# Substitutions in a nanobody against a DUF6673 protein

The target is the DUF6673 domain-containing protein from *Ethanoligenens harbinense*.

Target sequence: MEINGVTLDLDLDDMDKAEQVQKVIEGMQSKIEQVKETDDYVTGGRKVCRIVNDCFNQIFGTGTSEKIFEGMKLTPHIDAFVALGDAIKEQKEQQNAHMQSVCHKYSPNRTERRARKK

Starting nanobody, numbered sequentially rather than by an antibody scheme: QVQLVETGGGLVQTGGSLRLSCKASGRTLFYNVRGWFRQAPGKERDFVAKINTHYGSTTYADSVKGRFTISRDNASNMVYLLMNNLKPEDTAVYYCAALHVLSALLSDPDGYDYWGQGTQVTVSS

Folding the sequences together gives this model.
């Protein structure tokens, strides 16, 4: 995937990458709660930017957020985070489809299912 | 705390149109993901459509693509669902929901933080 001219290698077939993504996801709910507890726009916005920076650095390596983002600009951080979520979802859907295909190859009901659909 | 109020439900004939409205109030900061869901009697709540109110990007369930349009008016903190070519299968209670922008990595489609009370849509034959 590409963000602000920076190419990022998101490959969830790589178990090291998948593990880092899973750890980020597992920690996200508590970070969301911290932002919810903030009444101040500037303080909340800075927390959002820092959380997004940490996510990209955790997944793609130290220094990644400094390549993608200029300072604490909120809109670019939110955009990149949404794009990351979409990319993760798309890869998980592709992996699930592949696993279903593999399972169908070993399923004793494969021929029966095709006949029924006809 | 966010409050969501749906309006615009009602009874309509097959092939008809209806526009639902969702007004958000309270602490809406960073709750830029707004969704419509629906629940028919005896069934689970189903995703209908969502919009990022900051960019206007939209996602639709396959069952409503081409018939329903989600839109926003940020000045009034409103989200709309325009439903065209309605079918009896669209009969349900429709709920507006709001989700935090940082929840984009969470995969639970029913994990929205705030929900409205719902508005009934009934499509007659």
């Amino acid at each position: 995937m590409e963000i602000n001219g920076v190419t990022l290698d998101l490959d969830l077939d790589d178990m090291d990458k998948a593990e880092q993504v899973q750890k980020v996801i597992e920690g996200m709910q508590s970070k969301i709660e911290q932002v919810k507890e903030t009444d101040d726009y500037v303080t909340g916005g800075r927390k959002v930017c820092r959380i997004v920076n940490d996510c990209f650095n955790q997944i793609f390596g130290t220094g990644t957020s400094e390549k993608i983002f200029e300072g604490m600009k909120l809109t670019p951080h939110i955009d990149a985070f949404v794009a990351l979520g979409d990319a993760i979802k798309e890869q998980k859907e592709q992996q699930n489809a592949h696993m279903q295909s593999v399972c169908h190859k070993y399923s004793p009901n494969r021929t029966e299912r095709r006949a029924r659909k006809k | 705390q966010v409050q969501l109020v749906e309006t615009g439900g009602g009874l309509v004939q097959t092939g008809g149109s209806l526009r639902l409205s969702c007004k958000a109030s309270g602490r809406t900061l960073f709750y830029n993901v707004r969704g419509w869901f629906r629940q028919a009697p005896g069934k689970e709540r189903d995703f209908v459509a969502k919009i990022n109110t900051h960019y206007g990007s939209t996602t639709y369930a396959d069952s409503v693509k081409g018939r329903f349009t989600i839109s926003r008016d940020n000045a009034s903190n409103m989200v709309y669902l325009l439903m065209n070519n309605l079918k009896p299968e669209d009969t349900a209670v429709y709920y507006c929901a709001a989700l935090h922008v940082l929840s984009a990595l969470l995969s639970d489609p029913d994990g929205y933080d705030y929900w409205g009370q719902g508005t009934q849509v009934t499509v007659s034959s």

All structures and binding effects here are computed by a model, and none is measured.

## Round 1: F30Y and L102Y

The binder's Phe30, in CDR1, lies against target Val35, Gly44, Gly45, Val48 and Leu74. Its Leu102, in CDR3, sits among target Ile32, Val48, Ile51 and Phe81. With both changed to tyrosine, computed binding goes down sharply, and the starting design remains the incumbent. No reliable pose emerges. These nonpolar sites may resist extra bulk or a hydroxyl, but the two effects cannot be separated.

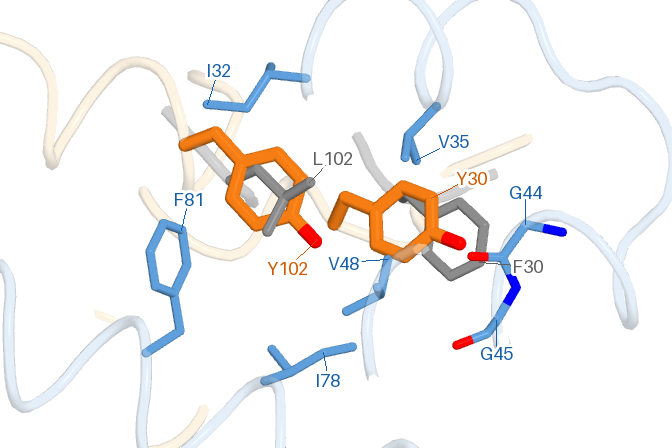
F30Y and L102Y near target Ile32, Gly44, Val48 and Phe81, with old side chains gray, new ones orange and target residues blue. Dashes in these pictures mark polar contacts in a single prediction; only those that persist from model to model count as bonds in the text.

## Round 2: L106S

The binder's Leu106, in CDR3, touches target Met28 and Ile32. Serine is predicted to be harmless but no improvement, so leucine stays. The serine makes no lasting contact, while the neighboring binder Leu105 picks up target Ile25, which may offset the loss.

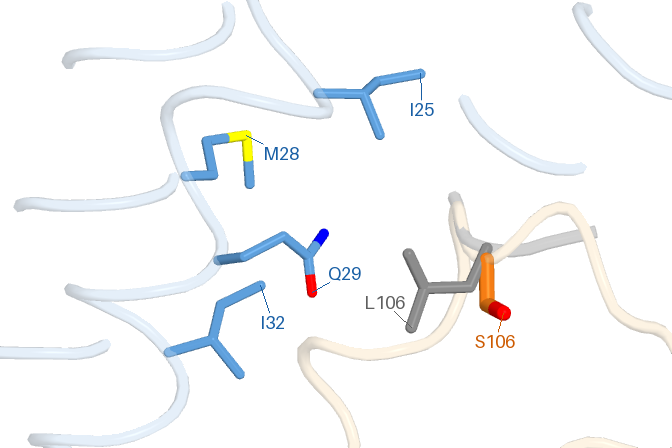
L106S beside target Ile25, Met28, Gln29 and Ile32.

## Round 3: H100R

His100 of the binder's CDR3 rests on target Ile32 and Val35. The arginine variant scores far below the incumbent and is dropped. The model cannot place it with confidence, so I can only infer that a long, charged side chain suits this hydrophobic spot poorly.

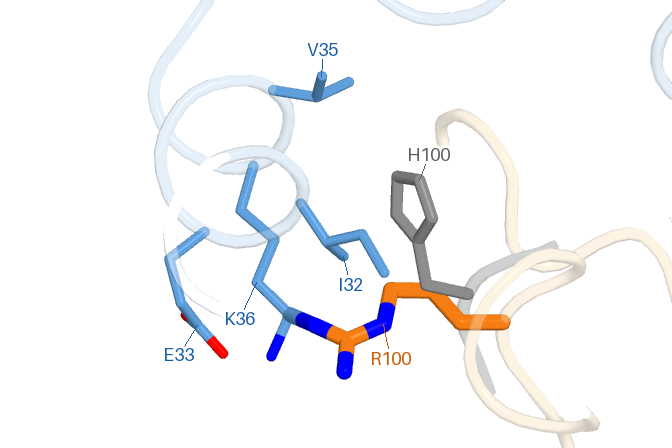
H100R beside target Ile32, Glu33, Val35 and Lys36.

## Round 4: L29F and A104I

Binder Leu29, in CDR1, leans on target Tyr41, and binder Ala104, in CDR3, on target Phe81. The pair is predicted to strengthen binding and is carried forward. The phenylalanine keeps target Tyr41, while the isoleucine spans target Phe81 and Val82. Both plausibly bury more nonpolar surface, though neither can take sole credit.

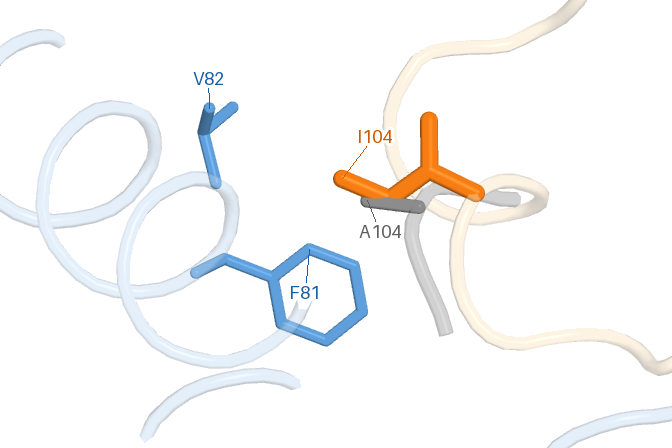
A104I beside target Phe81 and Val82.

## Round 5: Y55R, S103R and L106I

Tyr55 of the binder's CDR2 hydrogen-bonds to target Asp79 and touches Val82. In CDR3, Ser103 grazes target Ile32 and Lys36, and binder Leu106 now meets target Gln29 and Ile32. Computed binding goes up, making this the incumbent.

In a shifted pose, binder Arg55 forms a salt bridge with target Asp79. Binder Arg103 hydrogen-bonds to target Gln29 and lies along Ile32, while the new isoleucine covers target Ile25, Met28 and Ile32. Charge pairing, hydrogen bonding and broader packing could each contribute.

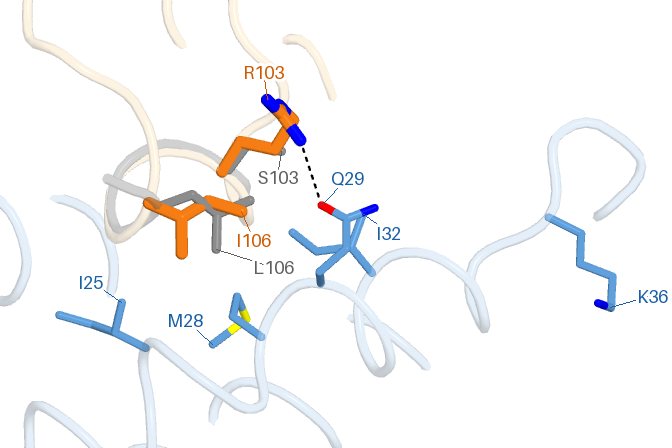
L106I and S103R near target Ile25, Met28, Gln29 and Ile32.

## Round 6: R27N and R55Y

Arg27 of the binder's CDR1 pairs with the charge of target Glu37 and hydrogen-bonds to the backbone there and at Asp39. Binder Arg55 pairs with target Asp79. Replacing both is computed to be unfavorable, so the arginines stay. The binder moves, its asparagine bonding to the backbone of target Thr38 and its tyrosine to target Asp79. These neutral hydrogen bonds probably make up only partly for the lost salt bridges.

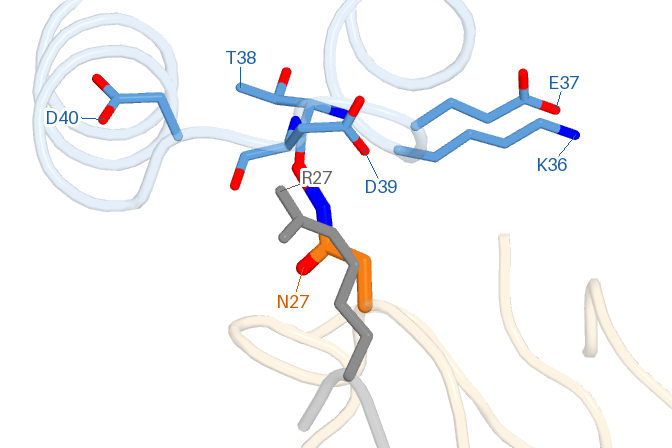
R27N beside target Glu37, Thr38 and Asp39.

## Round 7: R27M and L102W

Binder Arg27 holds the target's acidic loop at Glu37 and Asp39, while binder Leu102 nestles among target Ile32, Val48, Ile51 and Phe81. The substitutions are predicted to be very harmful and are discarded. There is no trustworthy pose to inspect. Tryptophan may be too large for the site, and methionine cannot reproduce arginine's polar bonds.

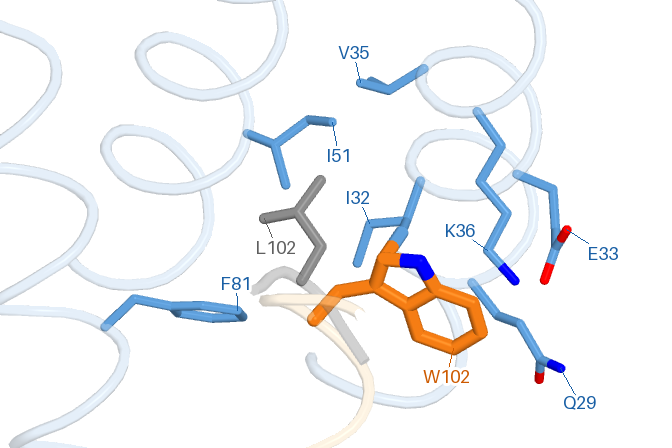
L102W among target Ile32, Val35, Ile51 and Phe81.

## Round 8: F29K, V101F and I104F

Binder Phe29 touches target Tyr41, binder Val101 touches target Ile78, and binder Ile104 covers target Phe81 and Val82. This variant scores far below the incumbent.

The lysine still meets target Tyr41. Binder Phe101 reaches target Val48, Val52, Ile78 and Phe81, and binder Phe104 moves onto target Val82, Gly85 and Asp86. The rings may wedge the binder out of its earlier seat, since the pose changes and its Asn32 and His54 both leave target Ile78. The lysine could also share the blame.

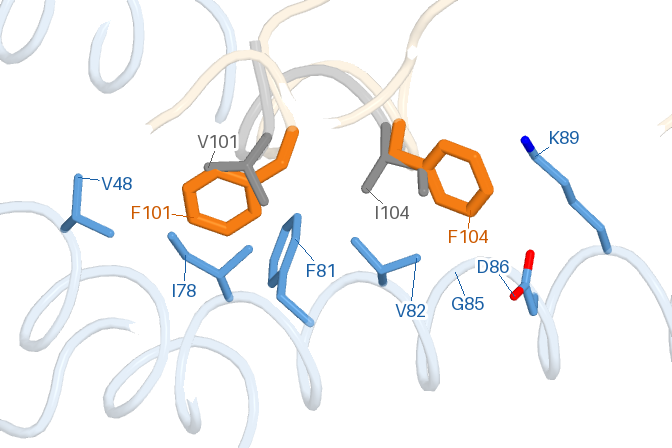
V101F and I104F near target Val48, Ile78, Phe81 and Val82.

## Round 9: F29L, N32G and I104L

In the binder's CDR1, Phe29 contacts target Tyr41 and Asn32 contacts target Ile78, while its Ile104 bridges target Phe81 and Val82. The three changes are predicted to weaken binding and are not kept. Binder Leu29 retains its partner, but the glycine has no stable contact and binder Leu104 holds only target Val82. Thinner packing along that helix is a likely cause, and glycine may also loosen CDR1.

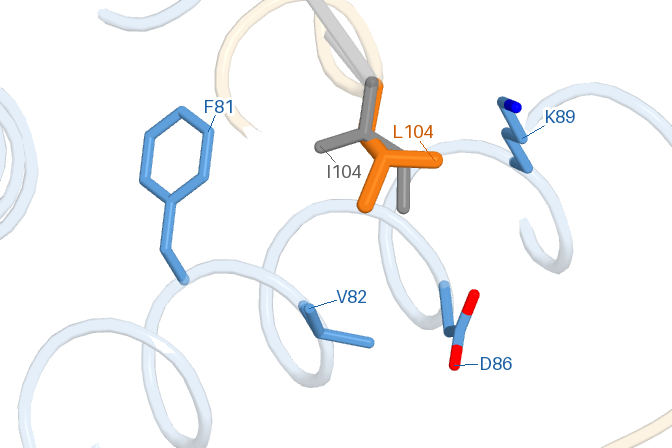
I104L beside target Phe81 and Val82.

## Round 10: L105F

Leu105 of the binder's CDR3 sits against target Phe81. With phenylalanine, computed binding goes down steeply, so leucine remains. The ring still touches target Phe81, but the binder repositions, losing contacts to target Ile25, Thr75 and Ile78 and bringing its Arg103 near the like charge of target Lys36. The extra bulk seems to be paid for elsewhere in the interface.

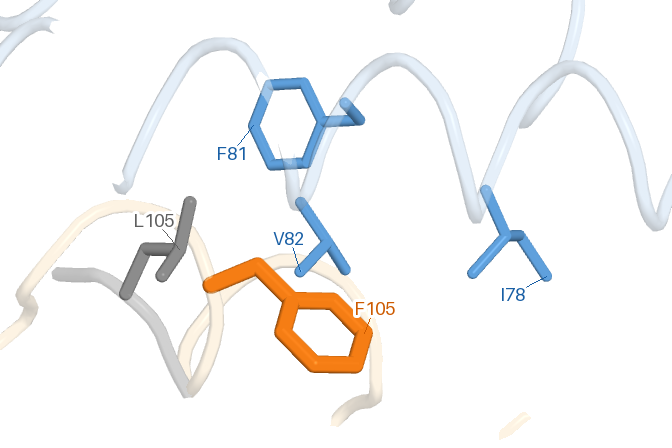
L105F near target Ile78, Phe81 and Val82, with the old binder laid onto the new pose.

## Round 11: H54R

His54 of the binder's CDR2 lies on target Thr75 and Ile78. The arginine variant scores above the incumbent and replaces it. Arginine keeps both contacts, adds target Leu74, and hydrogen-bonds to target Tyr41 and Thr75. Reach probably explains the gain: the aliphatic stem can pack while the tip finds polar partners.

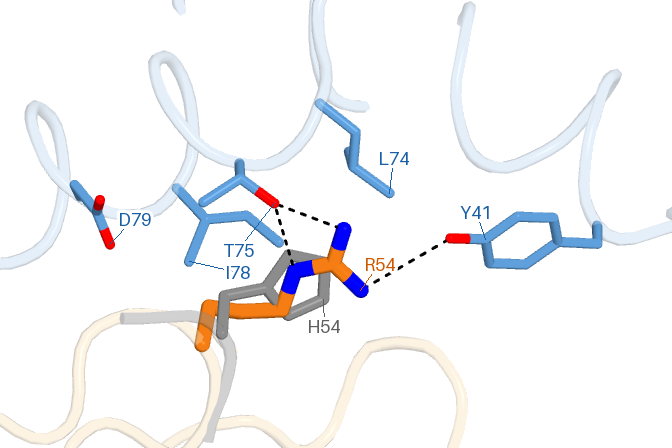
H54R among target Tyr41, Leu74, Thr75 and Ile78.

## Round 12: F30G, R103S and P109D

Binder Phe30 now covers target Tyr41, Gly44, Gly45, Val48 and Leu74. Binder Arg103 engages target Gln29 and Ile32, while Pro109, further along CDR3, has no regular partner. The combination is computed to be strongly unfavorable and is set aside.

The pose moves, neither the glycine nor the aspartate holds the target, and the serine only brushes it. I suspect the missing ring matters most, because the target's helical glycines leave a hollow for it, but this round does not isolate that effect.

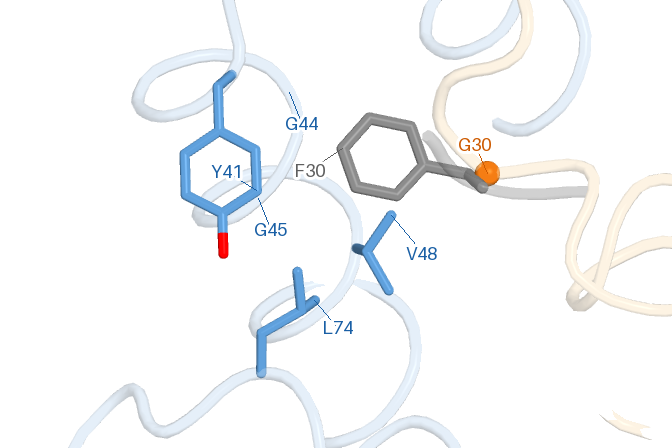
F30G opposite target Tyr41, Gly44, Gly45, Val48 and Leu74.

## Round 13: I106S

Binder Ile106 spans target Ile25, Met28 and Ile32. Serine is predicted to weaken binding, so isoleucine stays. The serine only skims target Ile25 and Gln29, and the binder shifts, breaking its Lys50 salt bridge to target Asp86 and its Asn52 hydrogen bond to target Asp79. Serine is neutral in round 2, so its cost apparently depends on the residue it replaces and the surrounding interface.

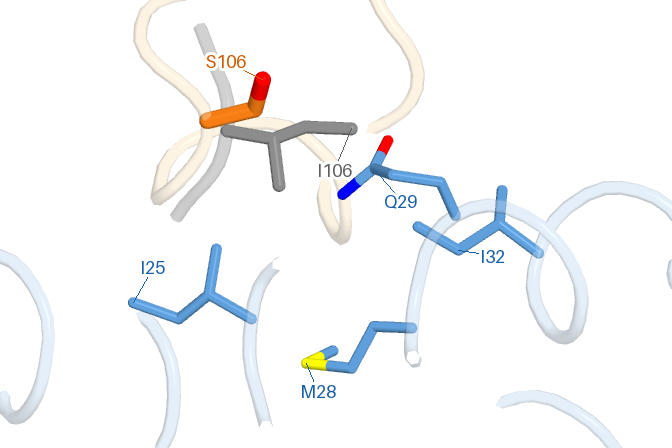
I106S beside target Ile25, Met28, Gln29 and Ile32.

## Round 14: R54Y and L102I

Binder Arg54 bonds to target Tyr41 and Thr75 and rests on Leu74 and Ile78. Binder Leu102 contacts target Ile32, Val48, Ile51 and Phe81. Computed binding goes down a long way, and the incumbent stands.

The tyrosine touches target Thr75 and Ile78 but makes neither hydrogen bond, and the isoleucine trades target Phe81 for Val35. Either the lost bonds or isoleucine's different branching could be responsible.

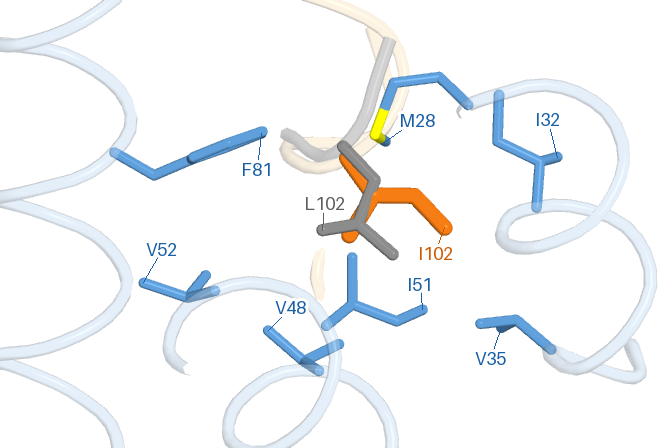
L102I among target Ile32, Val35, Val48, Ile51 and Phe81.

## Round 15: F30G and R54H

Binder Phe30 lies over target Gly44 and Gly45, and shares target Tyr41 and Leu74 with binder Arg54. The pair is predicted to be very harmful and is rejected. No dependable pose is found. Histidine undoes the gain of round 11, and removing the ring presumably adds to the damage on the same patch.

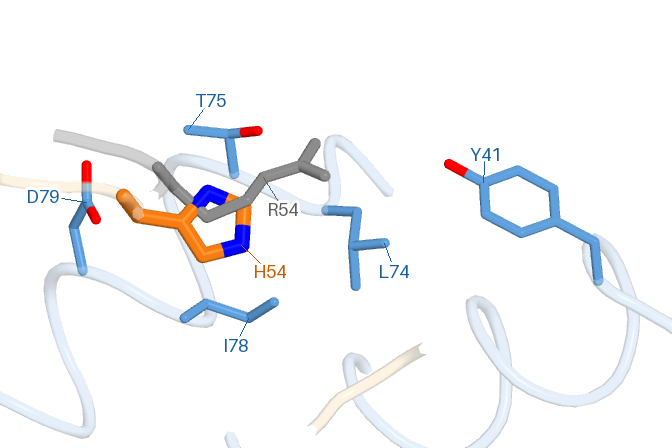
R54H near target Tyr41, Leu74, Thr75 and Ile78.

## Round 16: F30Y, R55Y and I104S

Binder Phe30 occupies the target's glycine hollow, binder Arg55 rests against target Asp79, and binder Ile104 covers target Phe81 and Val82. The variant scores far below the incumbent, which is retained.

Binder Tyr30 keeps the ring's packing and adds hydrogen bonds to the backbone of target Tyr41 and Gly45. Binder Tyr55 bonds to target Asp79 and touches Ile78 and Val82, while the serine loses hold of the target. The added bonds do not explain the drop; lost packing at binder position 104 or the cost of burying a hydroxyl might.

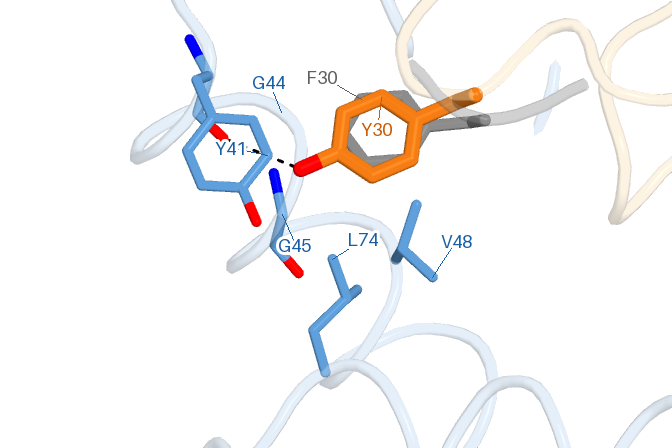
F30Y opposite target Tyr41, Gly44, Gly45, Val48 and Leu74.

## The design with L29F, H54R, Y55R, S103R, A104I and L106I

The best design is the incumbent from round 11, which also carries the substitutions of rounds 4 and 5. It scores far above the start, and its interface is predicted with confidence.

Final sequence: QVQLVETGGGLVQTGGSLRLSCKASGRTFFYNVRGWFRQAPGKERDFVAKINTRRGSTTYADSVKGRFTISRDNASNMVYLLMNNLKPEDTAVYYCAALHVLRILISDPDGYDYWGQGTQVTVSS

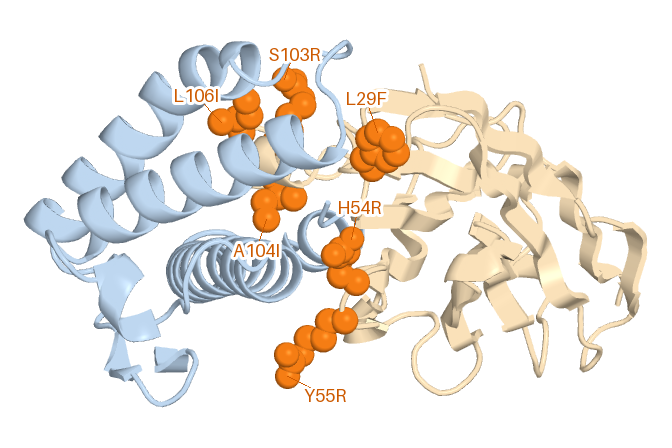
The whole final complex, with the target pale blue, the binder pale orange and side chains that differ from the start as orange spheres.

## What this target wants from a binder

The predictions favor a closely fitted hydrophobic center. Binder Phe30 covers target Gly44 and Gly45, and binder Leu102 fits among target Ile32, Val48, Ile51 and Phe81. Every variant altering either fares much worse, though always alongside other substitutions. Around them, the model prefers medium-sized aliphatic side chains in CDR3: Val101, Ile104 and Leu105 along the target helix bearing Phe81, and Ile106 on the one bearing Met28.

At the rim, the predictions favor long side chains that both pack and make polar bonds. The evidence is cleanest for binder Arg54, reaching target Tyr41 and Thr75. The binder's arginines at 27 and 55, facing acidic residues, and its Arg103 and Phe29 are supported only by combined changes.

The predictions argue against arginine at binder position 100, phenylalanine at 105 and, in the improved interface, serine at 106. Less directly, they disfavor aromatic rings at 101, 102 and 104, and glycine or tyrosine at 30. New local contacts appear to be worth little when they disturb the fit elsewhere.